Interviewer: The starting design is a nanobody against a phage integrase SAM-like domain-containing protein from Anaerosalibacter massiliensis.

Target sequence: MSKVSNINYDDLYFLYENDCKLRNISPITIKGYEFAHKKFKDFAGNNLKCEDITQDLISEYILHLKDNLKPQTVNSYIFKISPVIKYGEEINYKIKKYRDS

Starting nanobody: QVQLQESGGGLVQPGGSLRLSCAASGSDLNYDFVGWYRQVPGKERELVATIARDGTTAFADSARGRFTISRGNAKNTVYLQMNNLKPEDTAVYYCWSAKRDEDYAQTWGQGTQVTVSS

Here is the predicted structure of the unmutated complex.
Amino acid sequence: MSKVSNINYDDLYFLYENDCKLRNISPITIKGYEFAHKKFKDFAGNNLKCEDITQDLISEYILHLKDNLKPQTVNSYIFKISPVIKYGEEINYKIKKYRDS
Amino acid sequence: QVQLQESGGGLVQPGGSLRLSCAASGSDLNYDFVGWYRQVPGKERELVATIARDGTTAFADSARGRFTISRGNAKNTVYLQMNNLKPEDTAVYYCWSAKRDEDYAQTWGQGTQVTVSS
Repeated sequence: MSKVSNINYDDLYFLYENDCKLRNISPITIKGYEFAHKKFKDFAGNNLKCEDITQDLISEYILHLKDNLKPQTVNSYIFKISPVIKYGEEINYKIKKYRDS
Repeated sequence: QVQLQESGGGLVQPGGSLRLSCAASGSDLNYDFVGWYRQVPGKERELVATIARDGTTAFADSARGRFTISRGNAKNTVYLQMNNLKPEDTAVYYCWSAKRDEDYAQTWGQGTQVTVSS
């Protein structure tokens, strides 16, 4: 197992986007991921580390989105962030230790 | 323009080891990521391992614990050490580098065949 380090979320997104392109995910779908990534980064800051993505942060983001967006739109943004985080778990030892029960 | 050249592929028995090398030529290697992808015929290329400029590594789940990635002393070389090879590791392995910017720049090597067969 390679050394785990505190990878930047923006770096992780870049690797995920590259994976999507290699799997021939449609440009429209990738654009949706790009918008969701930018929205999350605008909320959480440009230097967000993956270890900083806590349940509390996600809850705050959801509340932020609900201020001006319909529930299905909020769900869409959250749905599009989750695969990026999961991809990080698949391509590296967890940067922030999270034990599945 | 940077060009990437792989070497070290070949035929190996299950359980064996290979060390792949990737050498950059041309200007200085100024990329945010360098690493390895592989492709089994009929399937898409998939990540094997990458190393970021700051030394952070990432590995596909299938490579974890068996493969390591490192940079060479010359700074223009990247190595993939593959241990305990299995038949499912049979693929063409591509060296890859990418620079994070709005236009997404990446470079691929020509590929080197790795065959794991008894």

How does it sit?

Designer: All structures and binding effects here are computed predictions, not experimental measurements. Numbering runs sequentially along each chain.

The nanobody covers a largely helical surface. Its Phe33 and Trp96 rest on target Phe14 and Leu15, while its Ala98, Arg100 and Tyr104 also meet Phe14. Arg100 forms salt bridges with target Asp10 and Asp11. In the framework, Tyr37 hydrogen-bonds to target Asn18 and joins Trp108 against target Leu22. CDR2 reaches target Ile7 and Ile91.

Interviewer: Take tyrosine in place of Arg100 and arginine in place of Gln106, both in CDR3.

Designer: Arg100 holds those salt bridges, and Gln106 grazes target Asn18. The modelled interaction gets weaker. No reliable pose emerges, but losing the positive charge beside two aspartates is a plausible cause.

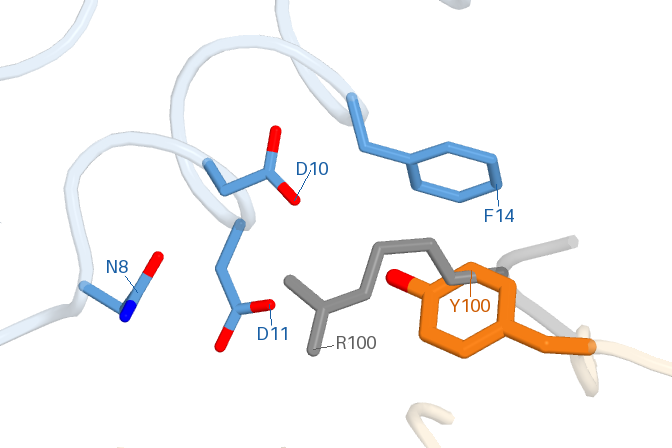
Tyrosine (orange) in place of Arg100 (gray), overlaid on the parent pose, with target Asp10, Asp11 and Phe14 in blue. In every panel, a dashed line is a polar contact in that particular model; a bond that most other predictions lack is treated as absent in the text.

Interviewer: What about aspartate in place of Thr50 and tyrosine in place of Trp96?

Designer: Thr50 in CDR2 brushes target Leu15, and Trp96 in CDR3 covers target Phe14 and Leu15. This variant is a poorer predicted binder. Its placement is uncertain, though a new charge and a smaller ring may both suit that hydrophobic patch badly.

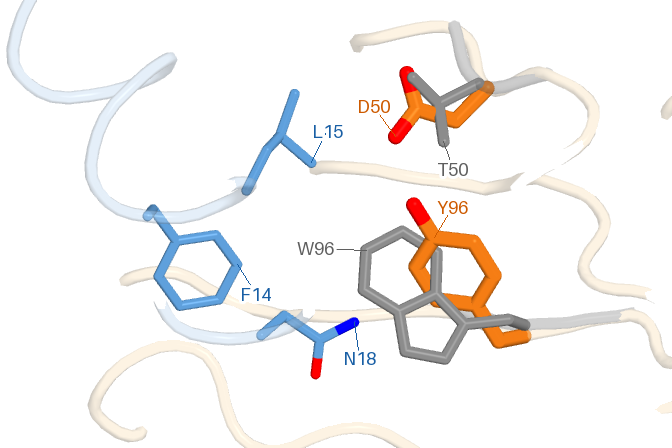
Tyrosine in place of Trp96 and aspartate in place of Thr50, overlaid on the parent pose near target Phe14, Leu15 and Asn18.

Interviewer: And aspartate in place of Ala98, with tyrosine in place of Arg100?

Designer: Both original CDR3 residues touch target Phe14, and Arg100 pairs with the target aspartates. The variant is inferior by the score and has no dependable pose. Making the loop more negative probably works against it beside an acidic surface.

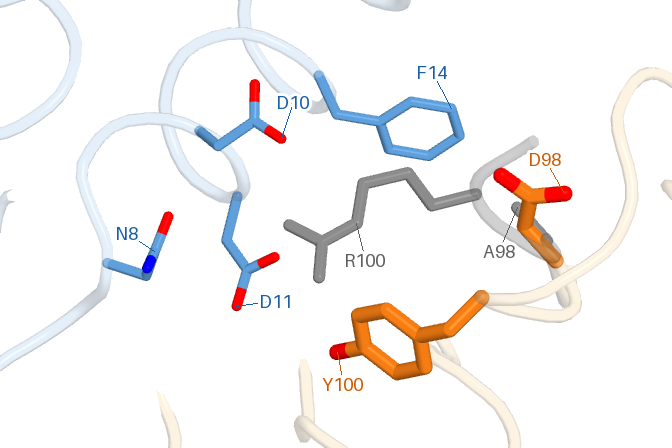
Tyrosine in place of Arg100 and aspartate in place of Ala98, overlaid on the parent pose near target Asp10, Asp11 and Phe14.

Interviewer: How does tryptophan in place of Phe33 fare with aspartate in place of Thr50?

Designer: Phe33 in CDR1 lies against target Asp11, Phe14 and Leu15, and Thr50 just reaches that leucine. The result is a poorer predicted binder. The new contacts are unclear; crowding by the larger ring or burial of the charge could be responsible.

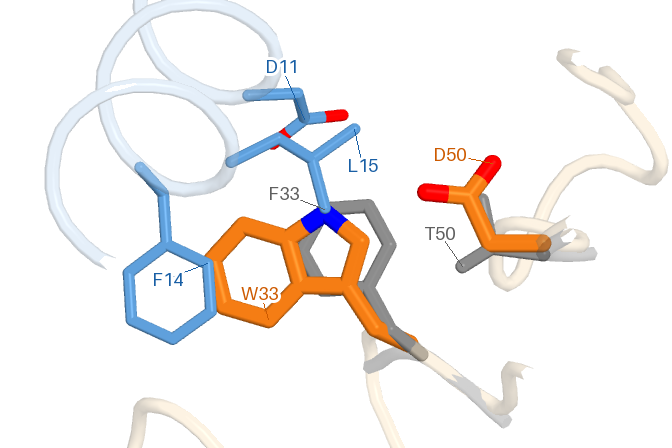
Tryptophan in place of Phe33 and aspartate in place of Thr50, overlaid on the parent pose near target Asp11, Phe14 and Leu15.

Interviewer: Suppose it is histidine in place of Phe33, with leucine in place of Gln106.

Designer: Phe33 covers the hydrophobic patch, whereas Gln106 hardly meets target Asn18. The modelled interaction weakens, leaving no trustworthy pose. Histidine may be too polar here, although the leucine could also contribute.

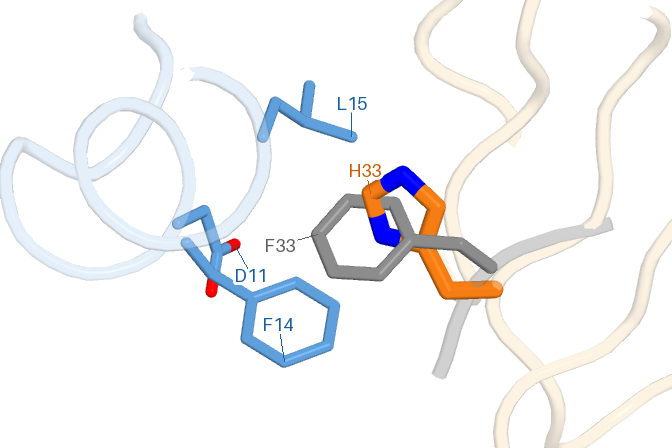
Histidine in place of Phe33, overlaid on the parent pose near target Asp11, Phe14 and Leu15.

Interviewer: What comes of tryptophan in place of Ala58 and valine in place of Tyr104?

Designer: Ala58 in CDR2 sits against target Ile91, and Tyr104 in CDR3 against target Phe14. By the score, this pair is inferior. With the pose unresolved, I can only infer too much bulk at 58 or lost aromatic packing at 104.

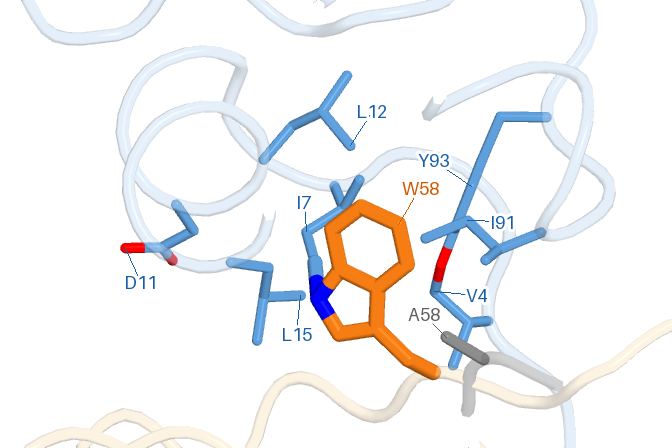
Tryptophan in place of Ala58, with target Ile7, Leu15, Ile91 and Tyr93.

Interviewer: Consider tyrosine in place of Trp96 and glutamate in place of Tyr104.

Designer: Both original rings touch target Phe14, and Trp96 also meets target Leu15. The modelled interaction is weaker, and the geometry uncertain. The mutations likely thin the hydrophobic cover, and glutamate may be repelled by nearby target Glu17.

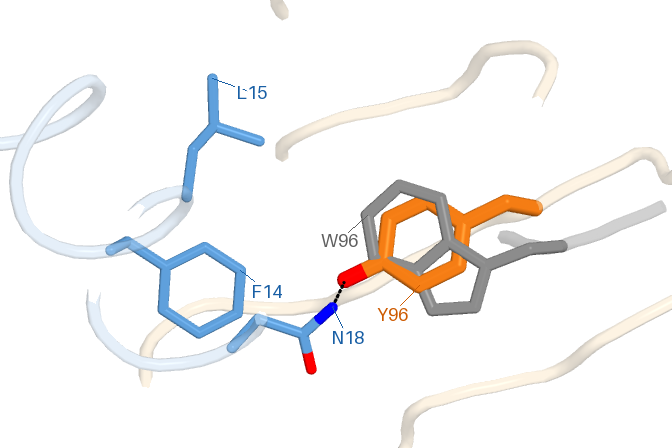
Tyrosine in place of Trp96, with target Phe14, Leu15 and Asn18.

Interviewer: What about tyrosine in place of Phe33 and glutamate in place of Gln106?

Designer: Phe33 contacts target Asp11, Phe14 and Leu15, while Gln106 skims target Asn18. This gives a poorer predicted binder with no settled pose. Even an added hydroxyl may fit badly at 33, but its effect cannot be separated from the new charge.

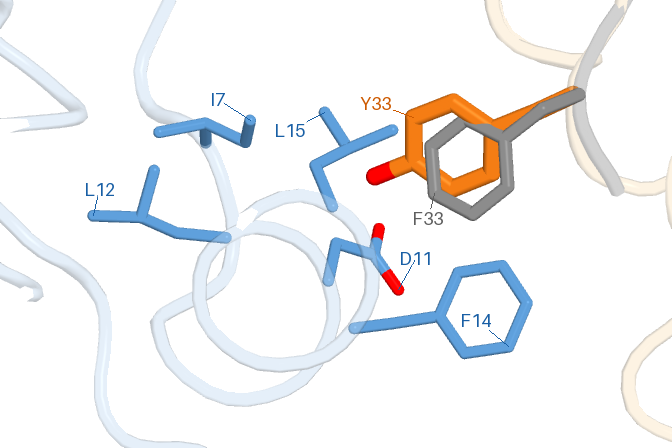
Tyrosine in place of Phe33, overlaid on the parent pose near target Asp11, Phe14 and Leu15.

Interviewer: And threonine in place of Val34, with valine in place of Ala58?

Designer: Val34 in CDR1 has no consistent target contact, and Ala58 touches target Ile91. The variant is about level by the score, so the parent sequence is still the starting design. Val58 reaches target Ile7 and Leu15 as well as Ile91, and framework Arg64 meets target Tyr93. The contacts do not explain why that extra packing brings no gain.

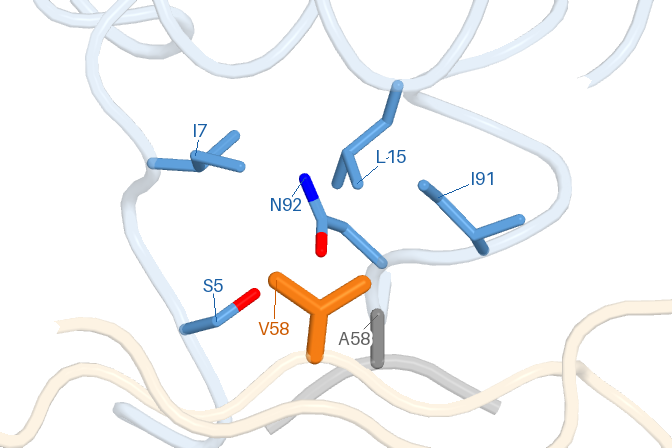
Valine in place of Ala58, with target Ile7, Leu15 and Ile91.

Interviewer: How about serine in place of Ala98 and tryptophan in place of Arg100?

Designer: Both parent residues lean on target Phe14, with Arg100 also bridging to target Asp10 and Asp11. The modelled interaction gets weaker. The pose is unreliable, but an aromatic ring presumably cannot replace the charge pairing.

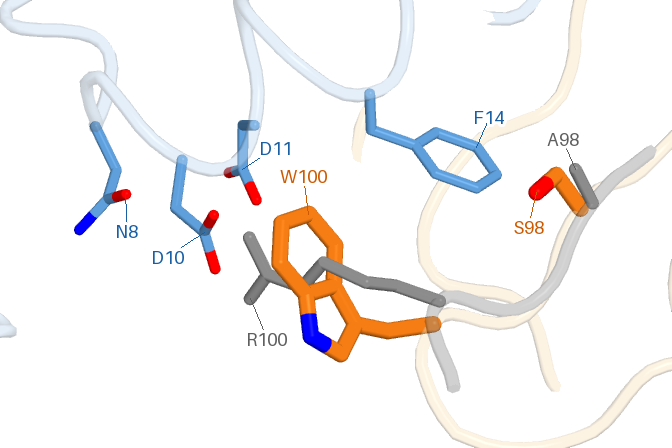
Tryptophan in place of Arg100 and serine in place of Ala98, overlaid on the parent pose near target Asp10, Asp11 and Phe14.

Interviewer: Take lysine in place of Arg100 and proline in place of Glu102.

Designer: Arg100 has those same contacts, while Glu102 in CDR3 makes no lasting ones. This is a better predicted binder, and it becomes the parent sequence. Lys100 keeps both salt bridges and the packing on target Phe14, and Pro102 has no regular partner, so contacts alone do not explain the gain. Lysine may fit more easily, or proline may stiffen the loop.

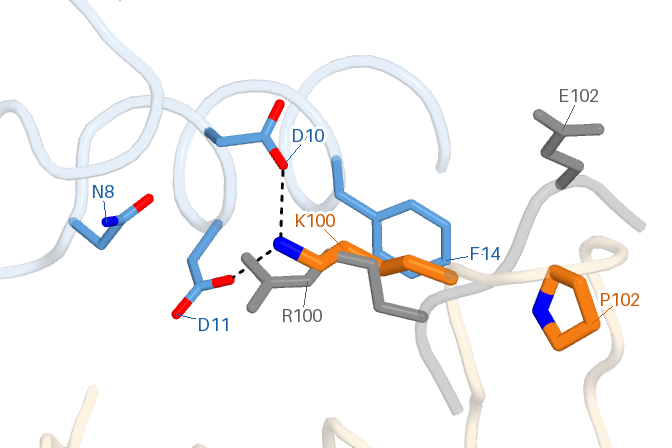
Lysine in place of Arg100 and proline in place of Glu102, with target Asp10, Asp11 and Phe14.

Interviewer: On that parent, what do tryptophan in place of Phe33 and glycine in place of Ala58 do?

Designer: Phe33 rests on target Asp11, Phe14 and Leu15, and Ala58 on target Ile91. The modelled interaction gets far weaker, with no clear pose. Tryptophan may overfill its site, while glycine removes a packing methyl group and may loosen CDR2.

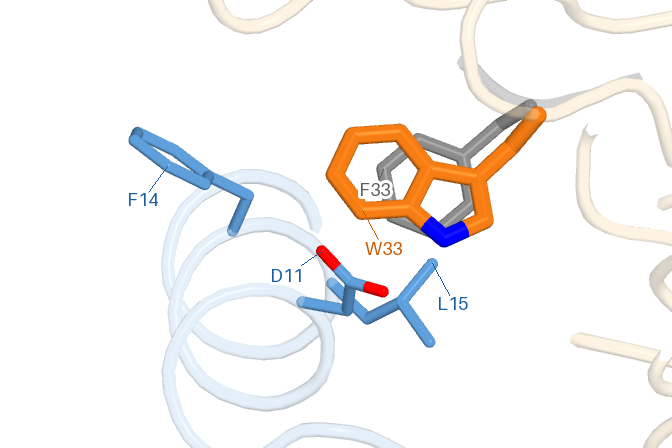
Tryptophan in place of Phe33, with target Asp11, Phe14 and Leu15.

Interviewer: And tryptophan in place of Ala58, with histidine in place of Phe59?

Designer: These CDR2 neighbours both engage target Ile91, Ala58 by packing and Phe59 through a hydrogen bond between backbones. The variant is far inferior by the score. It cannot be placed reliably, but either mutation might disturb that close backbone pairing.

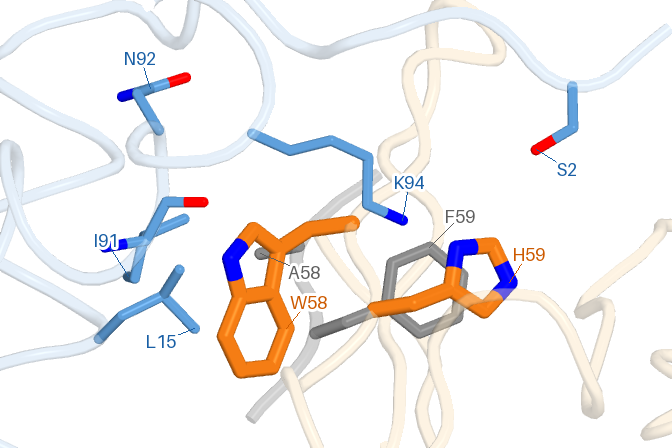
Tryptophan in place of Ala58 and histidine in place of Phe59, with target Leu15, Ile91 and Asn92.

Interviewer: What about tryptophan in place of Asp54 and methionine in place of Ala58?

Designer: Asp54 in CDR2 forms a salt bridge with target Lys49, though it lies near the like charge of target Asp11. Ala58 meets target Ile91. A much poorer predicted binder results, its pose in doubt. Losing the bridge or adding bulk may outweigh any relief from repulsion.

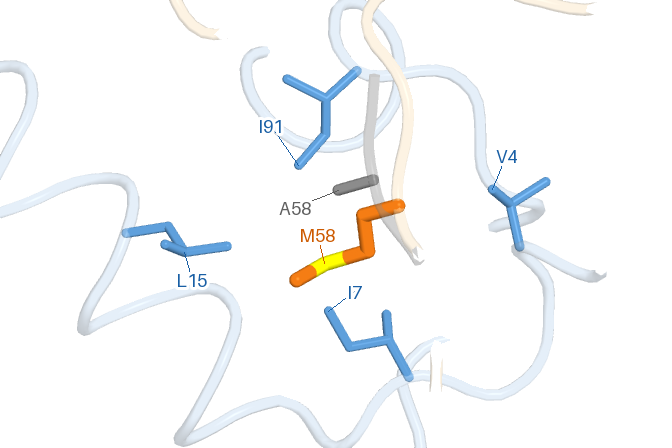
Methionine in place of Ala58, with target Ile7, Leu15 and Ile91.

Interviewer: Consider glutamate in place of Thr57 and valine in place of Ala58.

Designer: In CDR2, Thr57 grazes target Asn92 and Ala58 touches target Ile91. The modelled interaction gets stronger, and both mutations join the parent sequence. Val58 spans target Leu15 and Ile91, binder Thr50 settles against that leucine, and Glu57 has no persistent contact. Snugger packing is a plausible reason, but valine brings no gain in the earlier variant with Thr34, so the accompanying residues probably matter.

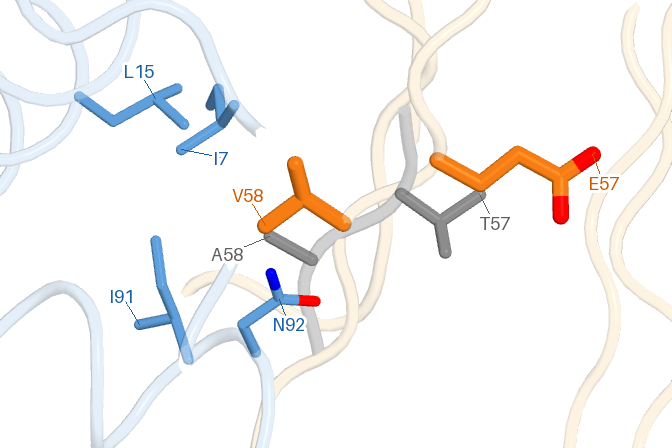
Valine in place of Ala58 and glutamate in place of Thr57, with target Leu15, Ile91 and Asn92.

Interviewer: How do asparagine in place of Phe33 and tryptophan in place of Ala98 fare?

Designer: Both parent residues meet target Phe14, and Phe33 also covers target Asp11 and Leu15. By the score, the variant is greatly inferior. Its contacts are uncertain, but it may leave a gap at 33 while crowding 98.

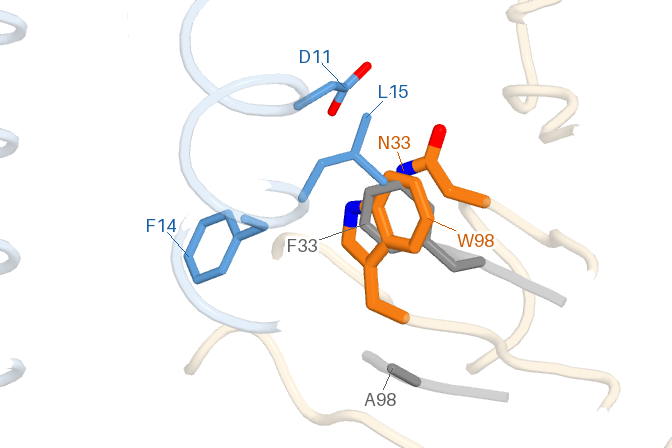
Asparagine in place of Phe33 and tryptophan in place of Ala98, with target Asp11, Phe14 and Leu15.

Interviewer: And serine in place of Ala52, with glycine in place of Trp96?

Designer: Ala52 in CDR2 only brushes target Asp11, whereas Trp96 lies across target Phe14 and Leu15. The modelled interaction becomes much weaker, without a dependable pose. Removing the whole tryptophan side chain likely hollows out the interface, though serine's share is unknown.

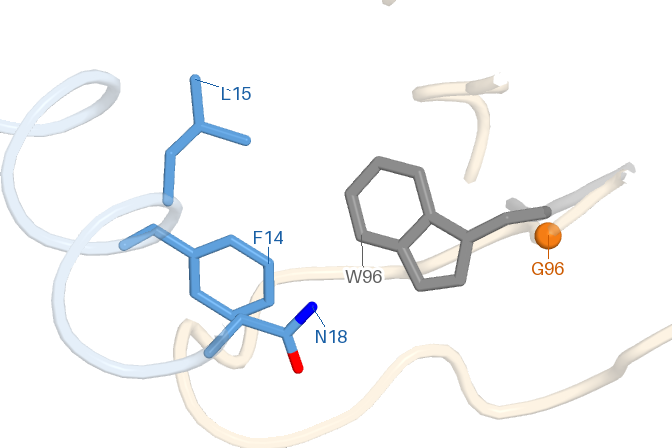
Glycine in place of Trp96, overlaid on the parent pose near target Phe14, Leu15 and Asn18.

Interviewer: What comes of aspartate in place of Asn30 and arginine in place of Tyr104?

Designer: Asn30 in CDR1 has no stable target contact, and Tyr104 leans on target Phe14. This variant is superior by the score and becomes the parent sequence. Arg104 keeps that packing and adds a salt bridge to target Glu17, despite the like charge of target Lys21 nearby. The bridge is a likely contributor, although Asp30, still without a regular partner, cannot be ruled out.

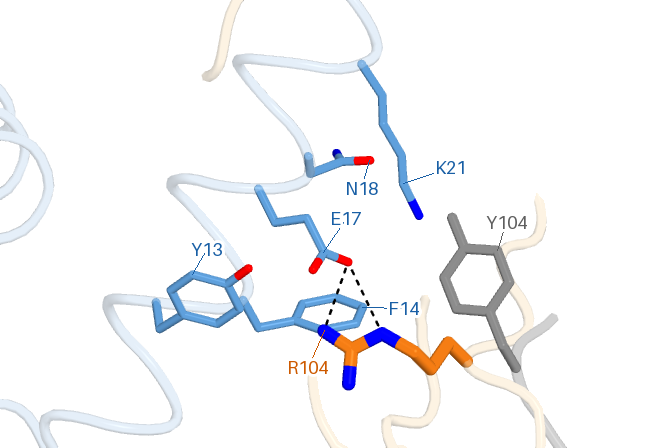
Arginine in place of Tyr104, with target Phe14, Glu17 and Lys21.

Interviewer: How about leucine in place of Asp28 and leucine in place of Ala52?

Designer: Asp28 in CDR1 makes no sustained contact, and Ala52 skims target Asp11. The modelled interaction is essentially unchanged, so neither mutation is kept. Leu52 presses against target Ile7 and Asp11, but binder Thr56 loses target Ile7 and binder Val58 loses target Leu15. The gains and losses seem to cancel.

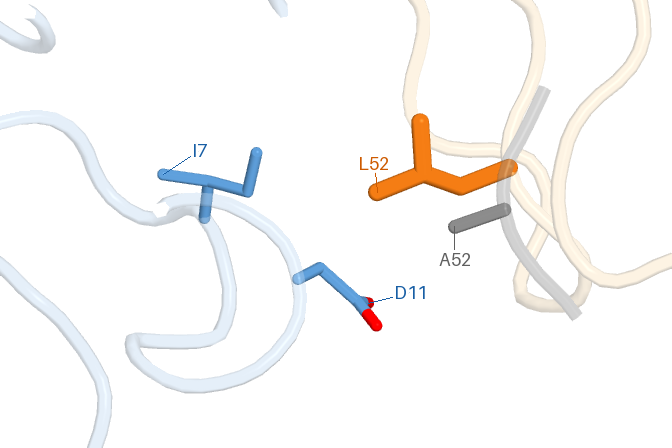
Leucine in place of Ala52, with target Ile7 and Asp11.

Interviewer: Which design comes out best overall?

Designer: The one carrying Asp30, Glu57, Val58, Lys100, Pro102 and Arg104. It is a far better predicted binder than the start, although confidence in its interface is only moderate.

Its sequence is: QVQLQESGGGLVQPGGSLRLSCAASGSDLDYDFVGWYRQVPGKERELVATIARDGTEVFADSARGRFTISRGNAKNTVYLQMNNLKPEDTAVYYCWSAKKDPDRAQTWGQGTQVTVSS

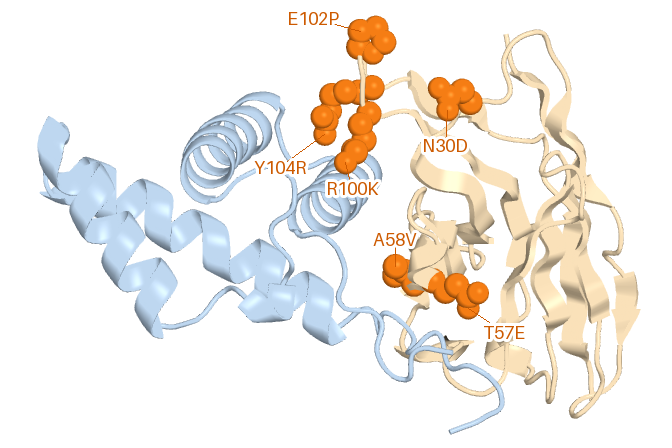
The whole final complex, with the target pale blue, the binder pale orange and the side chains that differ from the start as orange spheres.

Interviewer: So what does this target want from a binder?

Designer: The predictions favor hydrophobic cover over target Phe14 and Leu15, supplied by binder Phe33 and Trp96, with a small Ala98 and an uncharged Thr50 alongside. Around that core they favor positive side chains: lysine at 100 for target Asp10 and Asp11, and arginine at 104 for target Glu17. A compact hydrophobic residue such as valine at 58 suits target Leu15 and Ile91. The best design also keeps Asp54 paired with target Lys49, Tyr37 and Gln106 hydrogen-bonded to target Asn18, and Tyr37 and Trp108 against target Leu22.

Because the mutations come in pairs, each individual preference is an inference. Still, the predictions argue against replacing the binder's Phe33, shrinking Trp96, putting acids at 50, 98 or 104, placing a large side chain at 58, or trading the positive charge at 100 for an aromatic ring.